# Designing a minibinder for ribosome-binding factor A

The target is bacterial ribosome-binding factor A.

Target sequence: MARIRIGRLESELTKIITRTISAKLRDKNLAFITIRNLELSNDMSYAKIFYTFIGKMNKKNVQTALEKSSGVFKSEIAKAKFMRKIPNLIFQFDDISEKTRSLDDIFEKIHAEQDKNENT

Starting binder: MSPRELERELRRAARFFEEHPEHKLDPLATTFLRFARISFEEGEDYDDAAEEFADAVDLSRRRVEELFRYVLREFRRLLQ

Folding the sequences together gives this model.
Amino acid sequence: MARIRIGRLESELTKIITRTISAKLRDKNLAFITIRNLELSNDMSYAKIFYTFIGKMNKKNVQTALEKSSGVFKSEIAKAKFMRKIPNLIFQFDDISEKTRSLDDIFEKIHAEQDKNENT
Amino acid sequence: MSPRELERELRRAARFFEEHPEHKLDPLATTFLRFARISFEEGEDYDDAAEEFADAVDLSRRRVEELFRYVLREFRRLLQ
């Protein structure tokens, strides 16, 4: 029961954080962020948000911009009215090679589809 | 397609994928839509936004154009 509820809240929080970056924030530096995972503490006092970014961004500047935007994130979470207490948001950069592999994958997919369409 | 039509289609695609998180795009495509949307709201046209994006992620302009076509094709496919 408690684990199912936490997982549902994590999913909802992830949606709101992602939408806020896409729809509410007007900082081009934040456009490059991908939310990898979100872990809500059992007492719901904090949410750890793991992110990566694409491009030649300065990690410290991205981290600072996320922290400065915390009020906007919390305001959007409050508007959704699915939590009584709004957790503290802890943004943590997650440096993994998946973003590099993902770039290779998408262009390979695009080129394979282009070759098929040209032959048809 | 004219530059204005390109901008309109990209704005529609950005809103669609924002509202439909179940249809995940590749991270690069998502980043492109976010960046383009902000650029258009700041008054940049498609060509300026695409050039700036290409520089930011170290891609050729040709690859950005390929990405754009891919995004629009995915958007149209999912509208059906």

All the structures and binding effects described here come from computational prediction, not from laboratory measurement.

1. T31A, in the binder's second helix, sends predicted affinity sharply up. Threonine packs against the target's F32, and alanine keeps that contact while shedding a hydroxyl and a methyl group. Elsewhere, binder Y70 loses touch with target I106. Nothing new is gained in contacts, so the likely explanation is fit: a small, nonpolar side chain may sit more comfortably beside the aromatic ring. This design becomes the parent, the best so far and the base for further substitutions.

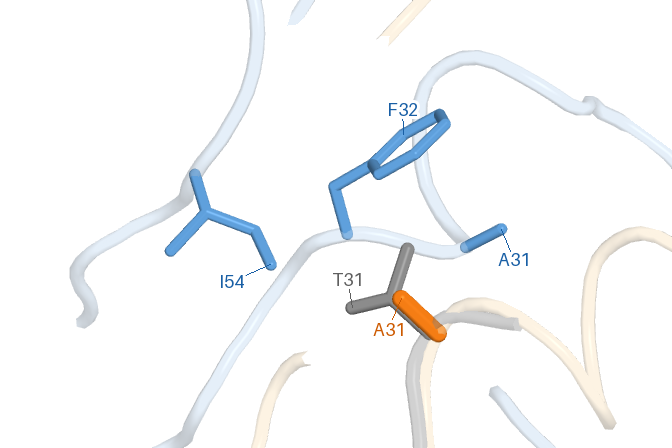
T31A beside target A31, F32 and I54, with the old side chain in gray, the new one in orange and target residues in blue. Each close-up shows one of several predicted models, with close polar atoms joined by dashes; some don't hold up in repeat predictions, and the text doesn't count them.

2. The A56N variant, altered in the third helix, surpasses the parent in predicted binding. Like alanine, asparagine packs on target F32 and makes a backbone-to-backbone hydrogen bond with target K56. The only addition is that binder E74 comes near target E113, a pairing of like charges that should not help. The contacts leave this gain unexplained, but A56N joins T31A in the parent.

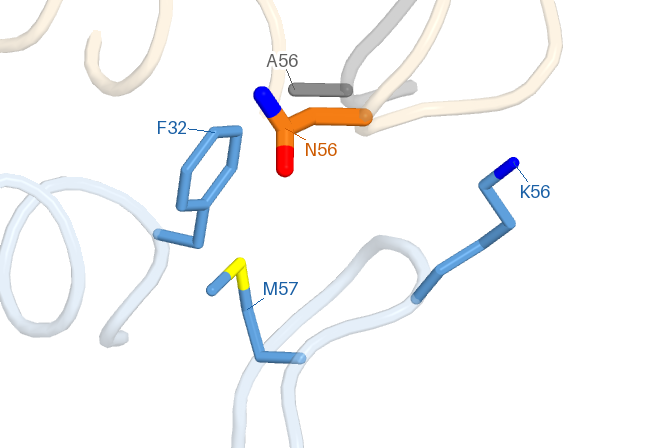
A56N with target F32, K56 and M57.

3. A31L is predicted to make the binder much weaker than the parent. Leucine keeps the contact with target F32 and reaches target I54 as well. Binder V57 also meets I54, while binder L28 loses it and binder E18 leaves target S22. The larger side chain seems to crowd this spot and disturb its neighbors' packing, so alanine stays.

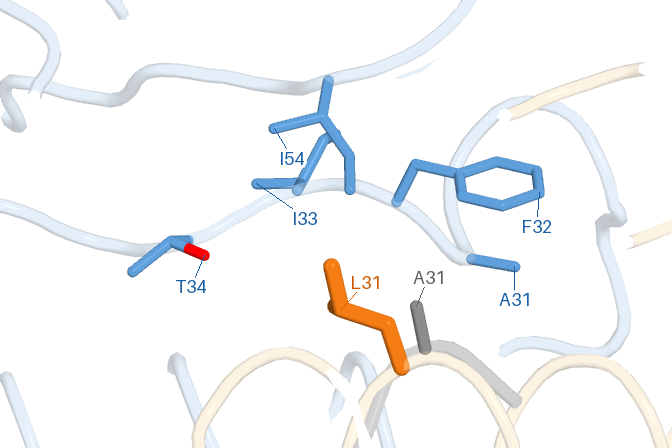
A31L with target A31, F32, I33, T34 and I54.

4. With F35Y, in the second helix, the binder's modelled hold on the target is essentially unchanged. Phenylalanine lies against target K28 and F32; tyrosine does the same and also touches target A31. The ring presumably does the useful work in both, with the hydroxyl tolerated but adding little. The parent keeps F35.

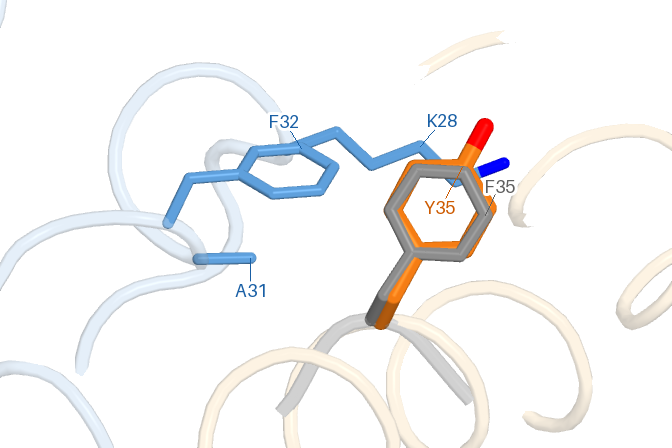
F35Y with target K28, A31 and F32.

5. E44L, in the loop after the second helix, moves predicted binding in neither direction. Glutamate forms a salt bridge with target K28, which leucine only grazes, and the bridge between binder D55 and target K56 also goes. K28 has other acidic partners in binder E42 and E52, which may be why this one can be spared. The substitution is not kept.

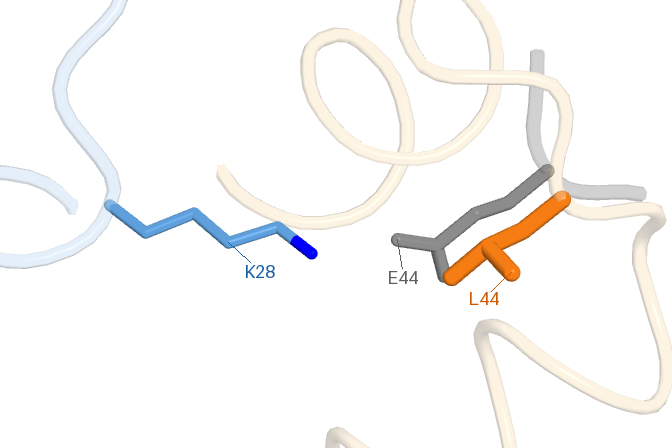
E44L near target K28.

6. F35Q brings a steep drop in predicted affinity. Glutamine still lies along target K28 but no longer packs on target F32. New packing elsewhere, from binder R37, E52 and D58 onto target R26, K28 and K56 respectively, does not compensate. A polar amide is probably a poor substitute for a hydrophobic group between a lysine's carbon chain and an aromatic ring. F35 remains.

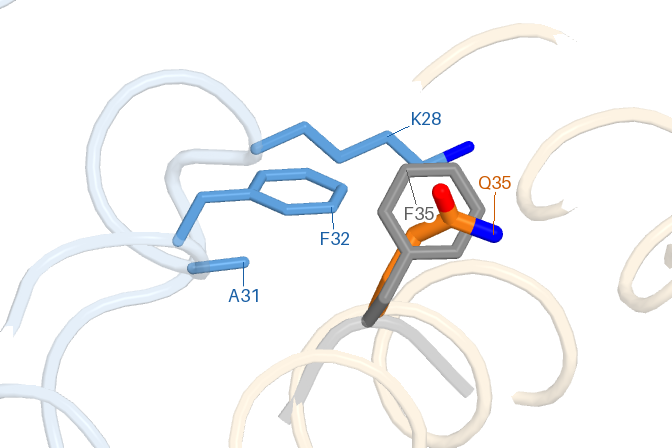
F35Q with target K28, A31 and F32.

7. Computed binding of the F35L variant resembles that of the parent. Leucine keeps the packing on target K28 and gives up target F32. Binder S39 loses its hydrogen bond to K28, while binder E52 and L67 gain packing on target K28 and I106. Since leucine and glutamine both lose F32, that loss alone cannot explain step 6; polarity is the likelier culprit. The parent is unchanged.

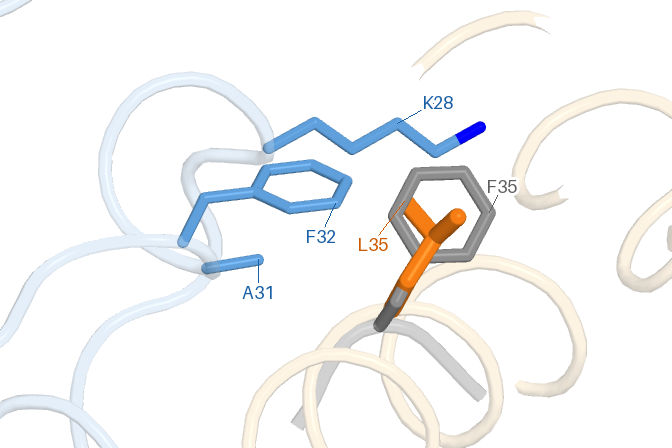
F35L with target K28, A31 and F32.

8. I38G, in the second helix, is expected to leave the binder far weaker than the parent. Isoleucine packs against target R26 and K28, whereas glycine makes only glancing contact with K28. Both target residues have long hydrocarbon stretches beneath their charged tips, and removing the isoleucine probably leaves these uncovered. Glycine may also destabilize the helix. I38 stays.

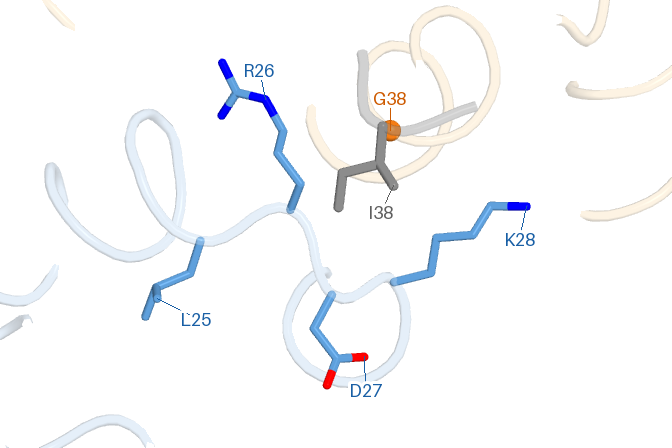
I38G with target L25, R26, D27 and K28.

9. With E18A, in the first helix, the predicted hold on the target tightens. Glutamate packs on target S22 and A23, and alanine keeps only S22. Binder R37 gains a hydrogen bond to the backbone of target I21 and is no longer close to the like charge of target R26. Binder E19 and D58 also pick up packing on target R19 and K56. Trimming the glutamate may let its surroundings settle into better positions. E18A is carried forward alongside T31A and A56N.

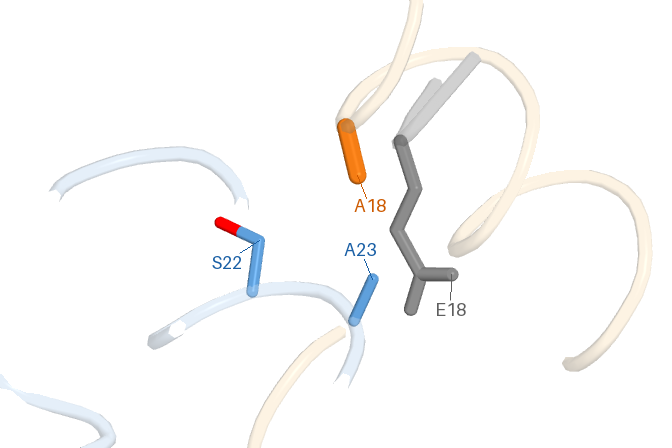
E18A with target S22 and A23.

10. A31P pushes predicted binding a long way down. Proline keeps alanine's contact with target F32 and adds target I54, while binder D26 and E66 lose their packing on target I106 and H111. As with leucine, reaching I54 from here brings no reward. Proline is bulkier than alanine and lacks a backbone amide hydrogen, so it could both crowd the site and distort the helix. Alanine is retained.

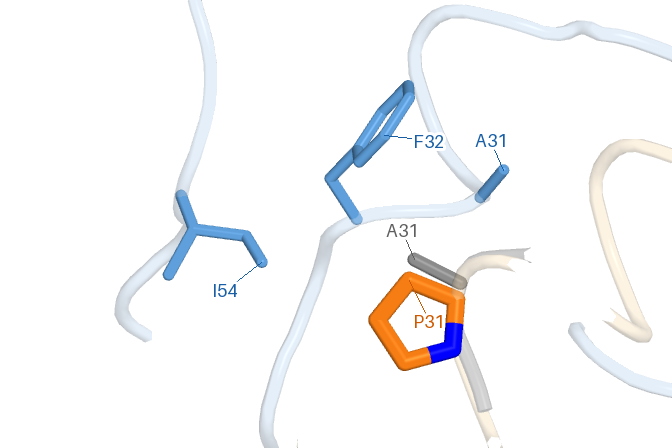
A31P with target A31, F32 and I54.

11. A29L, in the second helix, leaves predicted affinity about level. Both alanine and leucine merely brush target I106, so the extra bulk finds little to pack against. Binder Y70 gains a hydrogen bond to target E113, and binder D26 loses its salt bridge with target K109. Position 29 appears peripheral to the interface, and the substitution is set aside.

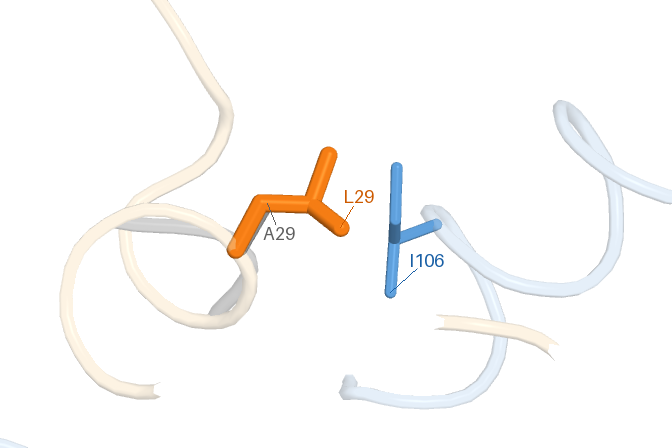
A29L near target I106.

12. The E44A variant is on a par with the parent in modelled binding. The salt bridge to target K28 disappears, and alanine makes no lasting contact in its place. Binder D58 and E66 also stop packing on target K56 and H111. Together with step 5, this suggests that the charge at position 44 contributes little, though removing it offers no advantage either. The parent keeps E44.

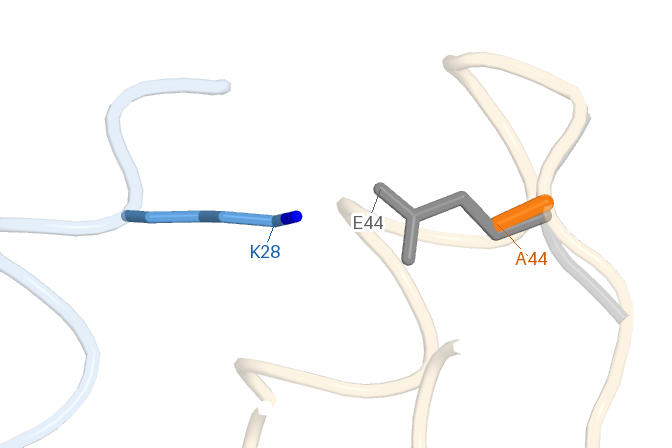
E44A near target K28.

13. I38R is predicted to make the binder much less potent than the parent. Arginine preserves the packing on target R26 and K28, adds target A31, and hydrogen bonds to the backbone of target I21, L25 and D27. However, binder R37 loses its hydrogen bonds to the backbone of target I21 and S22, and binder E19 leaves target R19. The new arginine seems to compete with its neighbor, and it puts a positive charge beside the target's already positive R26 and K28. Isoleucine stays.

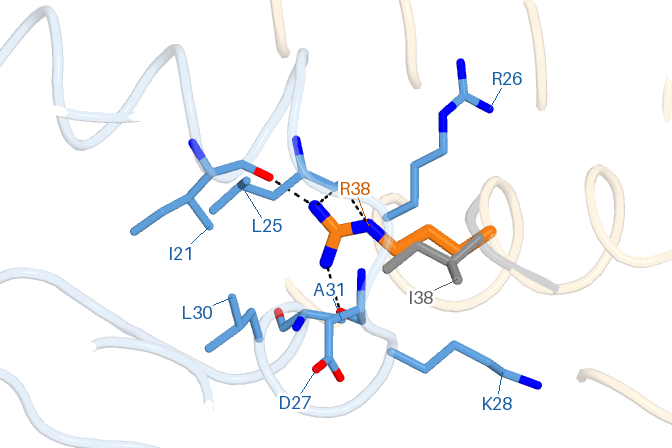
I38R with target I21, L25, R26, D27, K28, L30 and A31.

14. With A31T, which restores the starting residue, the computed hold on the target loosens greatly. Threonine contacts target F32 just as alanine does, but binder L28, E19 and D58 lose their packing on target I54, R19 and K56. A salt bridge gained between binder R73 and target E113 does not offset this. The result mirrors step 1 and supports the idea that there is little room here for anything beyond a methyl group. The parent keeps alanine.

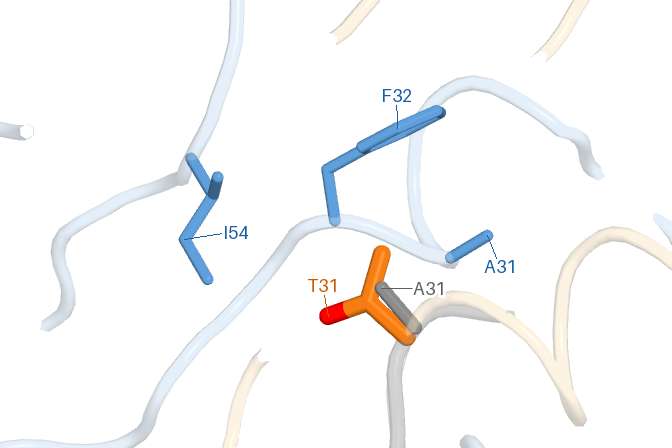
A31T with target A31, F32 and I54.

15. E41M, in the second helix, produces no clear shift in predicted binding. Glutamate's salt bridge with target R26 gives way to methionine packing on the same residue. Binder R37 loses its hydrogen bond to the target I21 backbone, and binder E66 its packing on target H111. Arginine offers both a charge and a surface to lie against, and the two kinds of contact may be worth about the same here. E41 is retained.

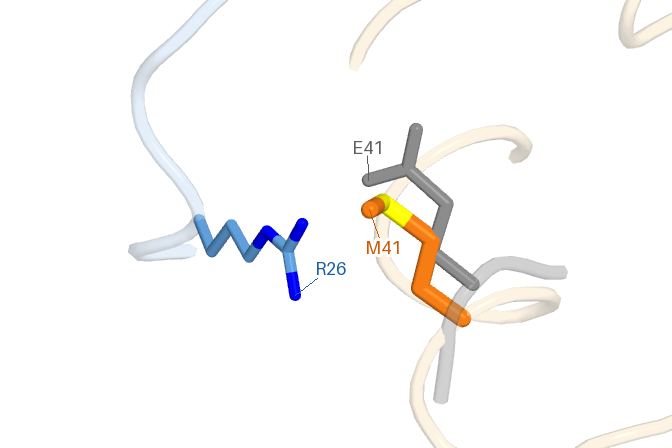
E41M with target R26.

16. F35I leaves predicted affinity about where it was. Isoleucine packs on target K28, A31 and F32, just as phenylalanine does in the current parent. Elsewhere, binder P21 gains contact with target K15 and binder D58 loses its packing on target K56. As leucine suggested, a sizeable hydrophobic side chain seems sufficient, with no need for a ring. The substitution is not adopted.

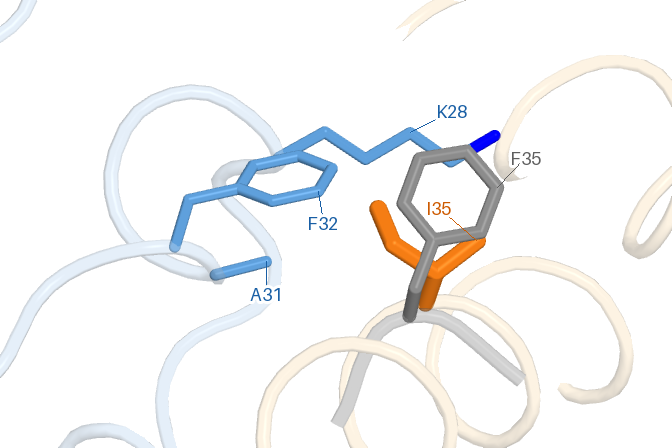
F35I with target K28, A31 and F32.

The best design overall is the one from step 9, carrying E18A, T31A and A56N. It is predicted to bind far better than the starting binder, and its interface is modelled with confidence.

Final binder: MSPRELERELRRAARFFAEHPEHKLDPLATAFLRFARISFEEGEDYDDAAEEFADNVDLSRRRVEELFRYVLREFRRLLQ

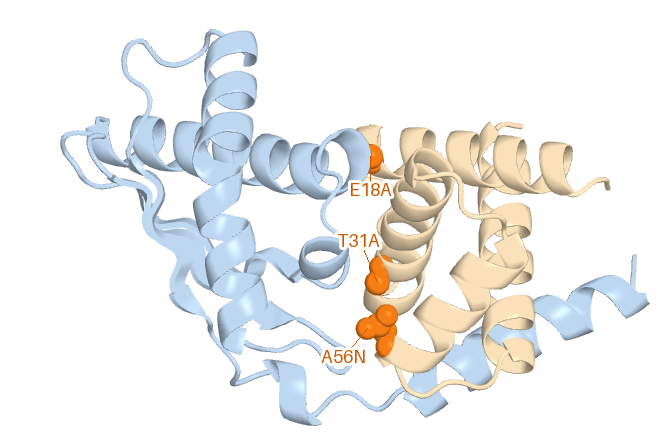
The final complex, with the target in pale blue, the binder in pale orange and the side chains that differ from the start as orange spheres.

What does this target want from a binder? The predictions put the most sensitive positions on the binder's second helix, facing target R26, K28 and F32. At binder position 31 they favor a small alanine over threonine, leucine or proline. At 35 they favor a large, mostly hydrophobic side chain: phenylalanine, tyrosine, leucine and isoleucine all serve, while glutamine does not. At 38 they favor isoleucine against the stems of target R26 and K28, over either glycine or arginine.

The predictions also prefer alanine to glutamate at binder position 18, and asparagine to alanine at 56, the latter for unclear reasons. Positions 29, 41 and 44 tolerate the substitutions tried. In the final model, binder R34 and R37 hydrogen bond to the target backbone, while binder L28, L59 and Y70 pack along the target helix bearing I106, F107 and I110, although none of these binder residues was varied.

Overall, the predictions favor snug, nonpolar packing at the center of the interface. They argue against bulk at binder position 31, a polar amide at 35, and a gap or positive charge at 38, even when the replacement makes extra contacts.